The target is a MoaD/ThiS family protein from unclassified Elusimicrobiota.

Target sequence: MRRRIELYGRLRDAGQGAVLSVILPENATARQVLDAVGSALGPNASLLHGCVLADGENVLSAREQVPSKGRLAVLPPVCGG

Starting minibinder: DEEREREILEDIRALLEFRERLREEGKGETADRLVKRYLRSLIRELKEQGPWSEEARRFFARAADDDFLRKLLQ

All structures and outcomes here are a model's predictions, and none has been tested by experiment.

What does L34M do in the binder's second helix, where leucine rests against the target's E57 and N58? It is expected to help, and this variant becomes the template for further substitutions. Methionine keeps both contacts, while binder K27 gains a hydrogen bond to the backbone of target G56 and binder F18 loses touch with target A54. A flexible side chain may fit this loop more easily.

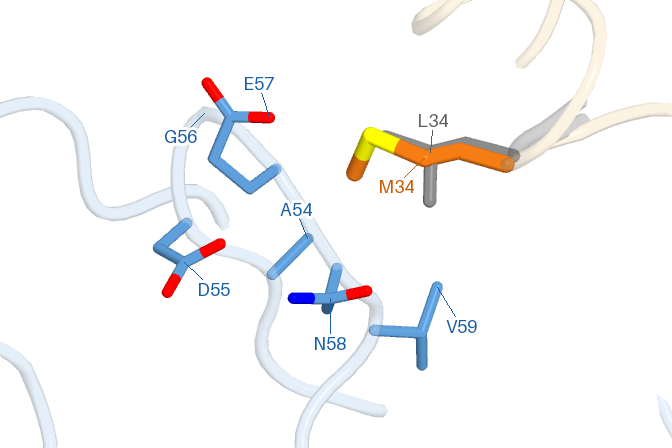
L34M, with the old side chain in gray, the new one in orange and target residues A54 to V59 in blue. The close-ups each come from a single predicted structure, whose polar contacts are dashed; the text goes by what most predictions agree on, which may be fewer bonds.

What if binder E45, which only grazes the target's terminal G80, becomes arginine? E45R is expected to make little difference, so the template stays. The arginine finds no steady partner.

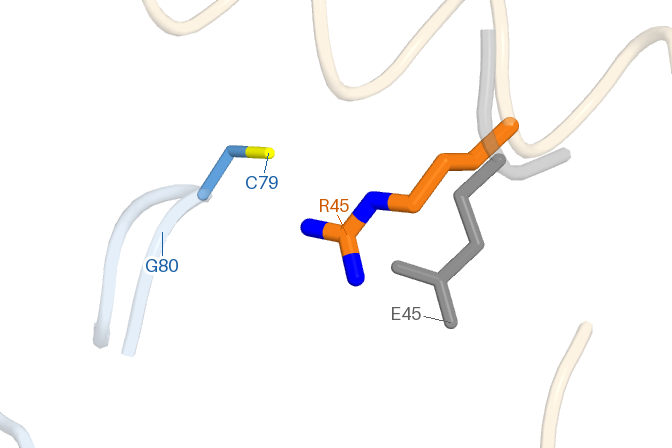
E45R beside target C79 and G80.

How does F18L fare, replacing a ring in the binder's first helix that lies against target Y8, R71, A73 and L75? By the model, this variant is far less likely to bind, and it is dropped. It cannot be placed on the target with confidence. Leucine is hydrophobic too, but probably lacks the breadth to cover this patch.

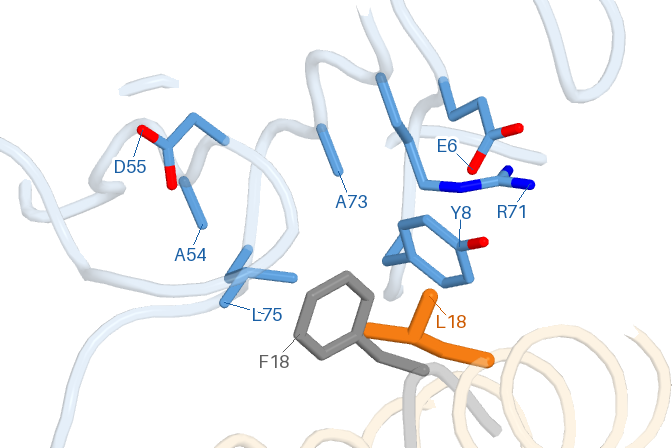
F18L among target Y8, A54, R71, A73 and L75.

What happens with Y38Q, at a binder tyrosine that leans on target V59 and V78? The predicted effect is about neutral, and tyrosine stays. Glutamine loses V59, keeps V78 and hydrogen bonds to the backbone of target P77, while the binder's first helix picks up contacts with target G9 and D13. Gains and losses may cancel.

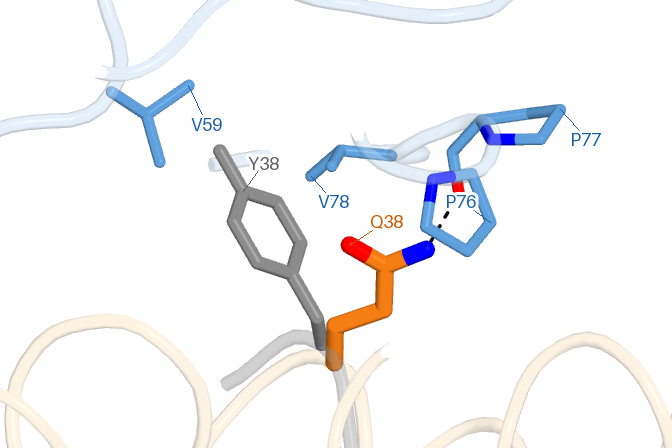
Y38Q with target V59, P76, P77 and V78.

What does A14S do where the binder's alanine nestles against target Y8 and P76? It is expected to hurt and is not kept. Serine retains both neighbors and adds a hydrogen bond to the backbone of target G9, but binder K27 loses its bond to target G56. Pulling a hydroxyl out of water may cost more than the new bond returns.

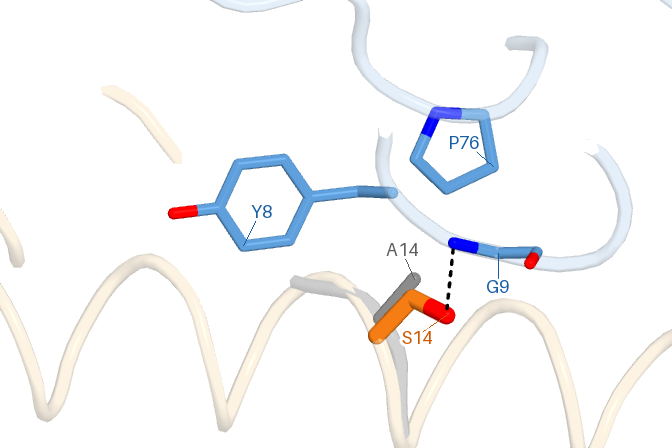
A14S next to target Y8, G9 and P76.

Does R21K matter, given that the binder's arginine lies against target Y8? The variant is about as likely to bind, by the model, and is set aside. Lysine touches Y8 too, so either long, positive side chain seems to serve.

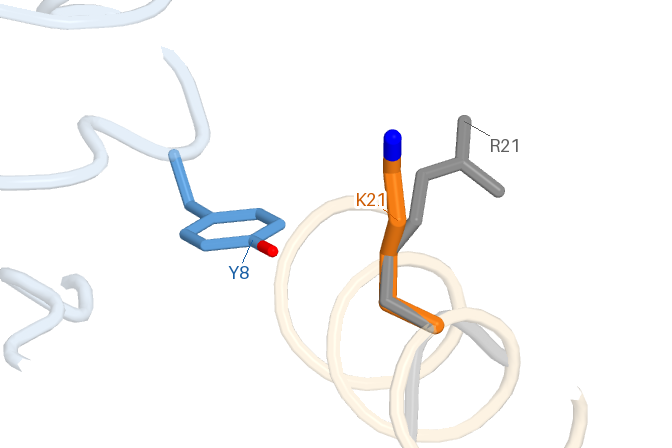
R21K alongside target Y8.

What comes of L15W, at a binder leucine that contacts target L75 and P76? The model makes this variant more likely to bind, and it becomes the template. Tryptophan keeps those contacts, reaches target V52, V59 and V78, and hydrogen bonds to the backbone of P76. Binder F18 regains target A54, though binder K27 loses its bond to target G56. The large ring probably fills a hydrophobic hollow that leucine leaves partly empty, with its NH available to a backbone carbonyl.

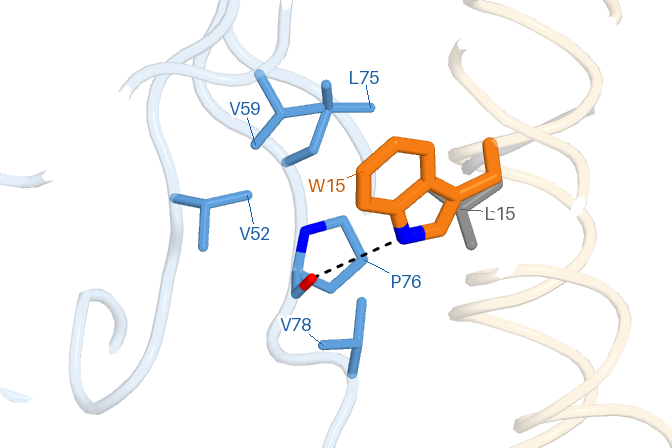
L15W among target V52, V59, L75, P76 and V78.

How about E25D, which shortens the binder's half of a salt bridge with target R71? No real change is expected, and the template stands. Aspartate keeps the bridge, although binder L22 slips away from R71. Length seems to matter little between these two acids.

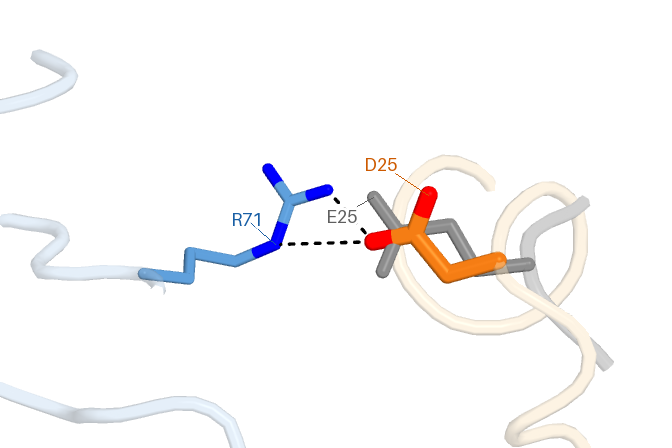
E25D with target R71.

And E17Y, where the binder's glutamate touches target Y8 and pairs with target R12? It is expected neither to help nor to hurt, so glutamate remains. Tyrosine keeps the Y8 contact without the salt bridge, suggesting that this charge pair is dispensable.

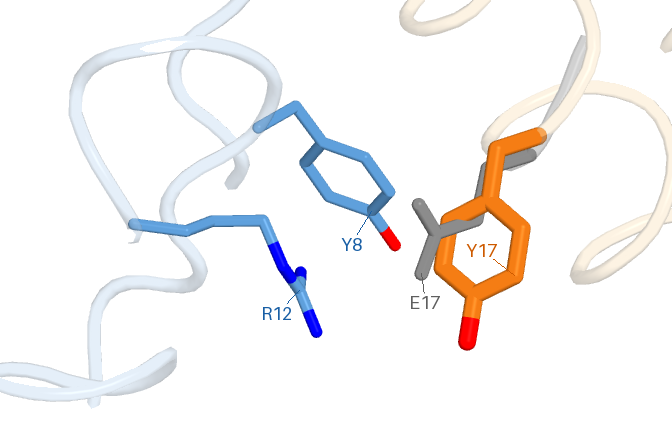
E17Y near target Y8 and R12.

What do R4E and Y38F do together, when binder R4 only brushes target C79 and G80, and binder Y38 rests on target V59 and V78? Predicted binding stays about level, and neither is adopted. The new glutamate has no lasting contact, while phenylalanine keeps both valines. The tyrosine's hydroxyl appears unnecessary.

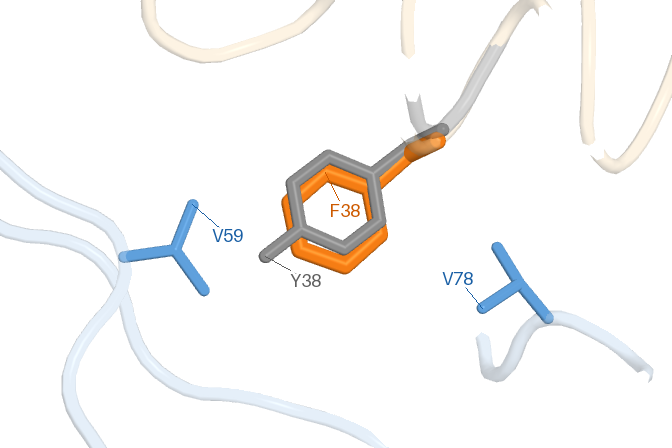
Y38F beside target V59 and V78.

What about F18V, with the binder's ring now covering target Y8, A54, R71, A73 and L75? This substitution is expected to hurt badly and is discarded. As with leucine, the model finds no convincing arrangement of the two proteins. Smaller aliphatic side chains seem unable to stand in for the ring.

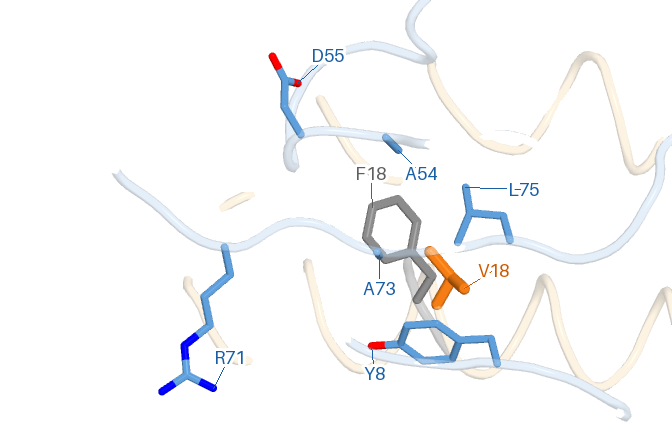
F18V among target Y8, A54, R71, A73 and L75.

How do L22R and M34H fare, replacing a binder leucine against target R71 and the methionine against target E57 and N58? The variant is much less likely to bind, by the model, and both are rejected. Yet arginine forms a salt bridge with target E6 and touches G56, and histidine hydrogen bonds to N58 and the backbone of E57. Meanwhile, binder E25 ends up near the like-charged E6, and binder F18 loses R71. Repulsion and the burial of polar groups may outweigh the new bonds, but neither substitution can be blamed alone.

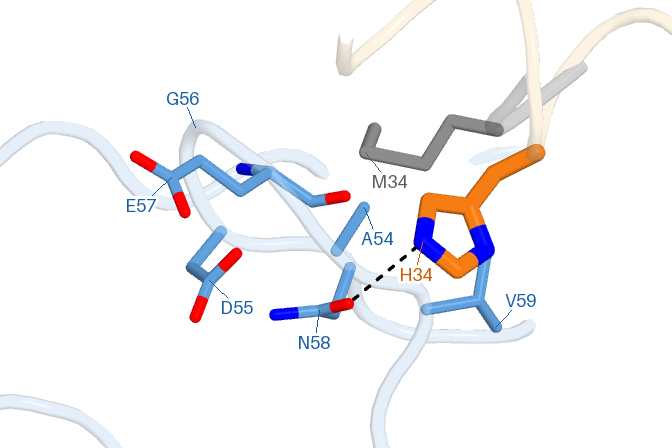
M34H along target residues A54 to V59.

What follows from pairing E7Q with E25D, where binder E7 skims target R10 and binder E25 bridges to target R71? The expected effect is negligible, and the template is unchanged. Glutamine settles against R10 and aspartate holds the bridge. However, binder E10 loses its salt bridge with target R10 and binder L22 leaves R71, so this may be an even trade.

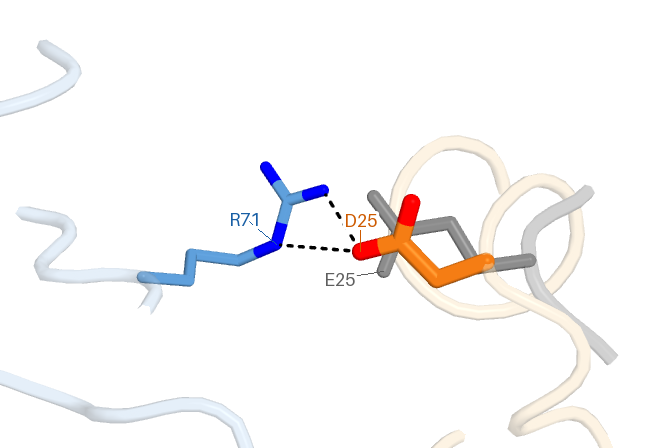
E25D next to target R71.

What if K27L and M34R come together, changing the binder lysine that pairs with target E57 and the methionine against target E57 and N58? The combination is expected to hurt a great deal and is dropped. Leucine has no stable contact, arginine hardly reaches target N58 and V59, and binder L22 loses target R71. Giving up both the salt bridge and the packing probably loosens the hold on this loop, though their shares cannot be separated.

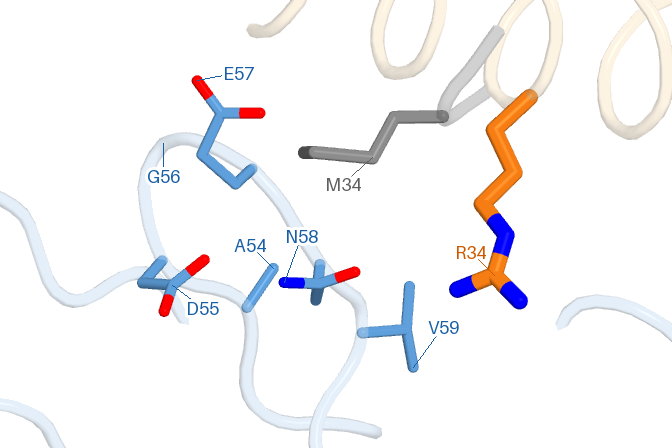
M34R with target residues A54 to V59.

How does F18Y play out, adding a hydroxyl to the binder ring on target Y8, A54, R71, A73 and L75? By the model, binding is about as likely as before, and phenylalanine stays. Tyrosine keeps these contacts except R71 and hydrogen bonds to the backbone of target G56, with some shuffling of nearby contacts. Set beside leucine and valine, it suggests that the aromatic ring is what counts.

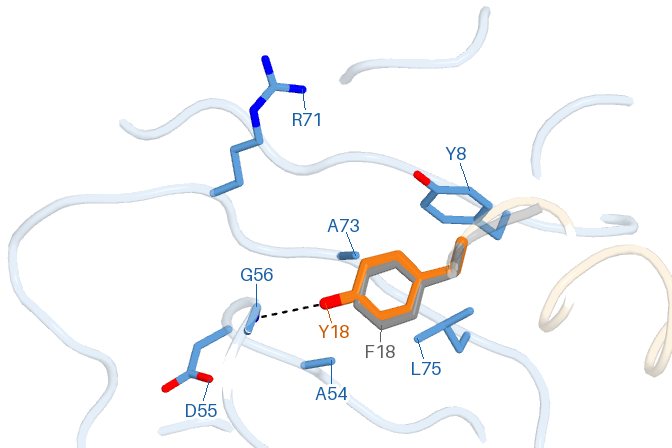
F18Y among target Y8, A54, G56, R71, A73 and L75.

What do D11N and E45R do, with binder D11 lying against target P76 and binder E45 scarcely reaching target C79 and G80? Together they are expected to help, and both enter the template. Asparagine keeps P76 and hydrogen bonds to the backbone of target P77, while arginine bonds to the backbone of target V78 and rests on C79. Binder K27, R33 and L42 also gain contacts with target G56, N58 and V78, respectively.

Hydrogen bond donors probably suit the carbonyls of the target's tail better than acids do. E45R alone is neutral, but on an earlier template without the tryptophan, so the credit stays with the pair.

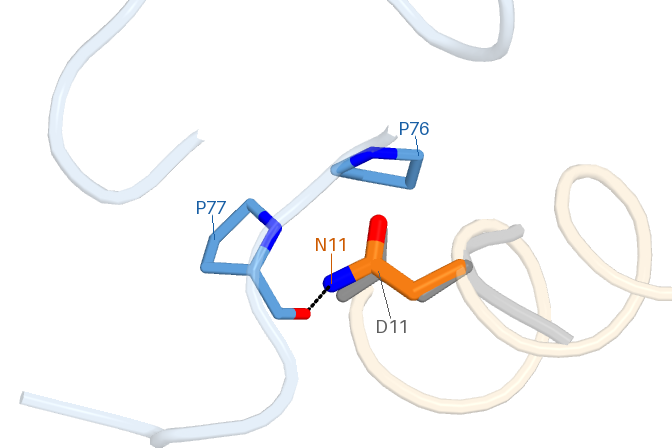
D11N beside target P76 and P77.

What happens when W15L and R45E restore starting residues, replacing the binder tryptophan among target V52, V59, L75, P76 and V78 and the arginine on target V78 and C79? The model finds this variant far less likely to bind, and the template holds. Leucine reaches only L75 and P76, glutamate has no steady partner, and both backbone hydrogen bonds vanish. Binder F18, K27 and L42 lose contacts as well. The likely cause is a looser grip on the hollow and the tail, to which either substitution could contribute.

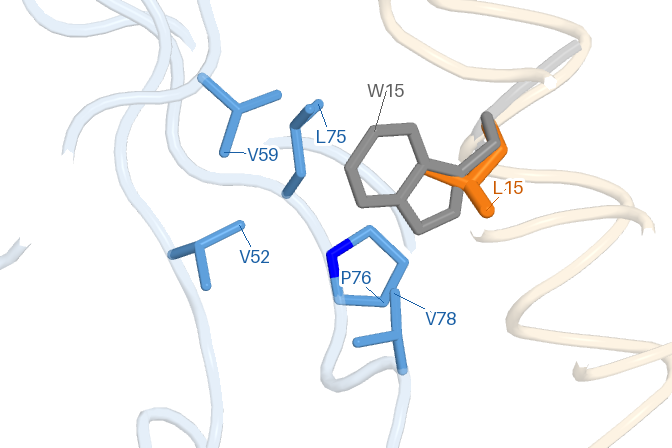
W15L among target V52, V59, L75, P76 and V78.

The best design carries D11N, L15W, L34M and E45R and is far more likely to bind than the start, by the model.

Final sequence: DEEREREILENIRAWLEFRERLREEGKGETADRMVKRYLRSLIRRLKEQGPWSEEARRFFARAADDDFLRKLLQ

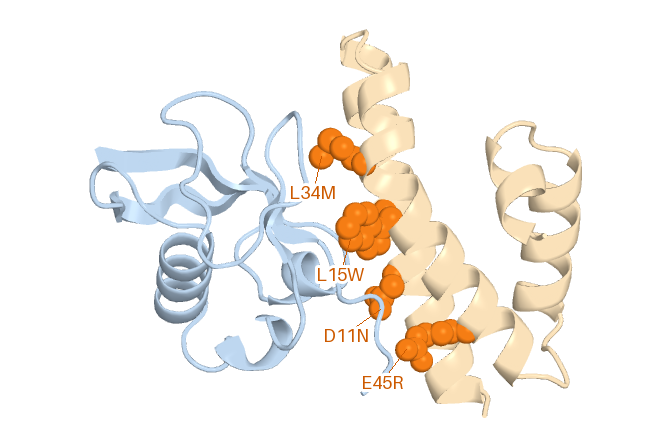
The final complex, with the target in pale blue, the binder in pale orange and side chains that differ from the start as orange spheres.

The predictions favor a binder built around two aromatic side chains: phenylalanine or tyrosine at position 18, over target Y8, A54, A73 and L75, and tryptophan at 15, reaching target V52, V59, P76 and V78. Beside them, binder position 14 does better with alanine than serine. The target's E57 and N58 loop suits methionine at binder position 34, with binder K27 supplying a salt bridge. Along the target's tail, the favored pairing is hydrogen bond donors in place of acids, with asparagine at binder position 11 and arginine at 45.

Binder positions 4, 7, 17, 21, 25 and 38 tolerate the substitutions tried. The predictions argue against smaller aliphatic residues at 18, against giving up the tryptophan and the arginine at 45 together, and against histidine or arginine at 34, at least alongside L22R or K27L, respectively. Extra hydrogen bonds alone do not ensure better predicted binding, and the favored variants add them while keeping or extending hydrophobic packing.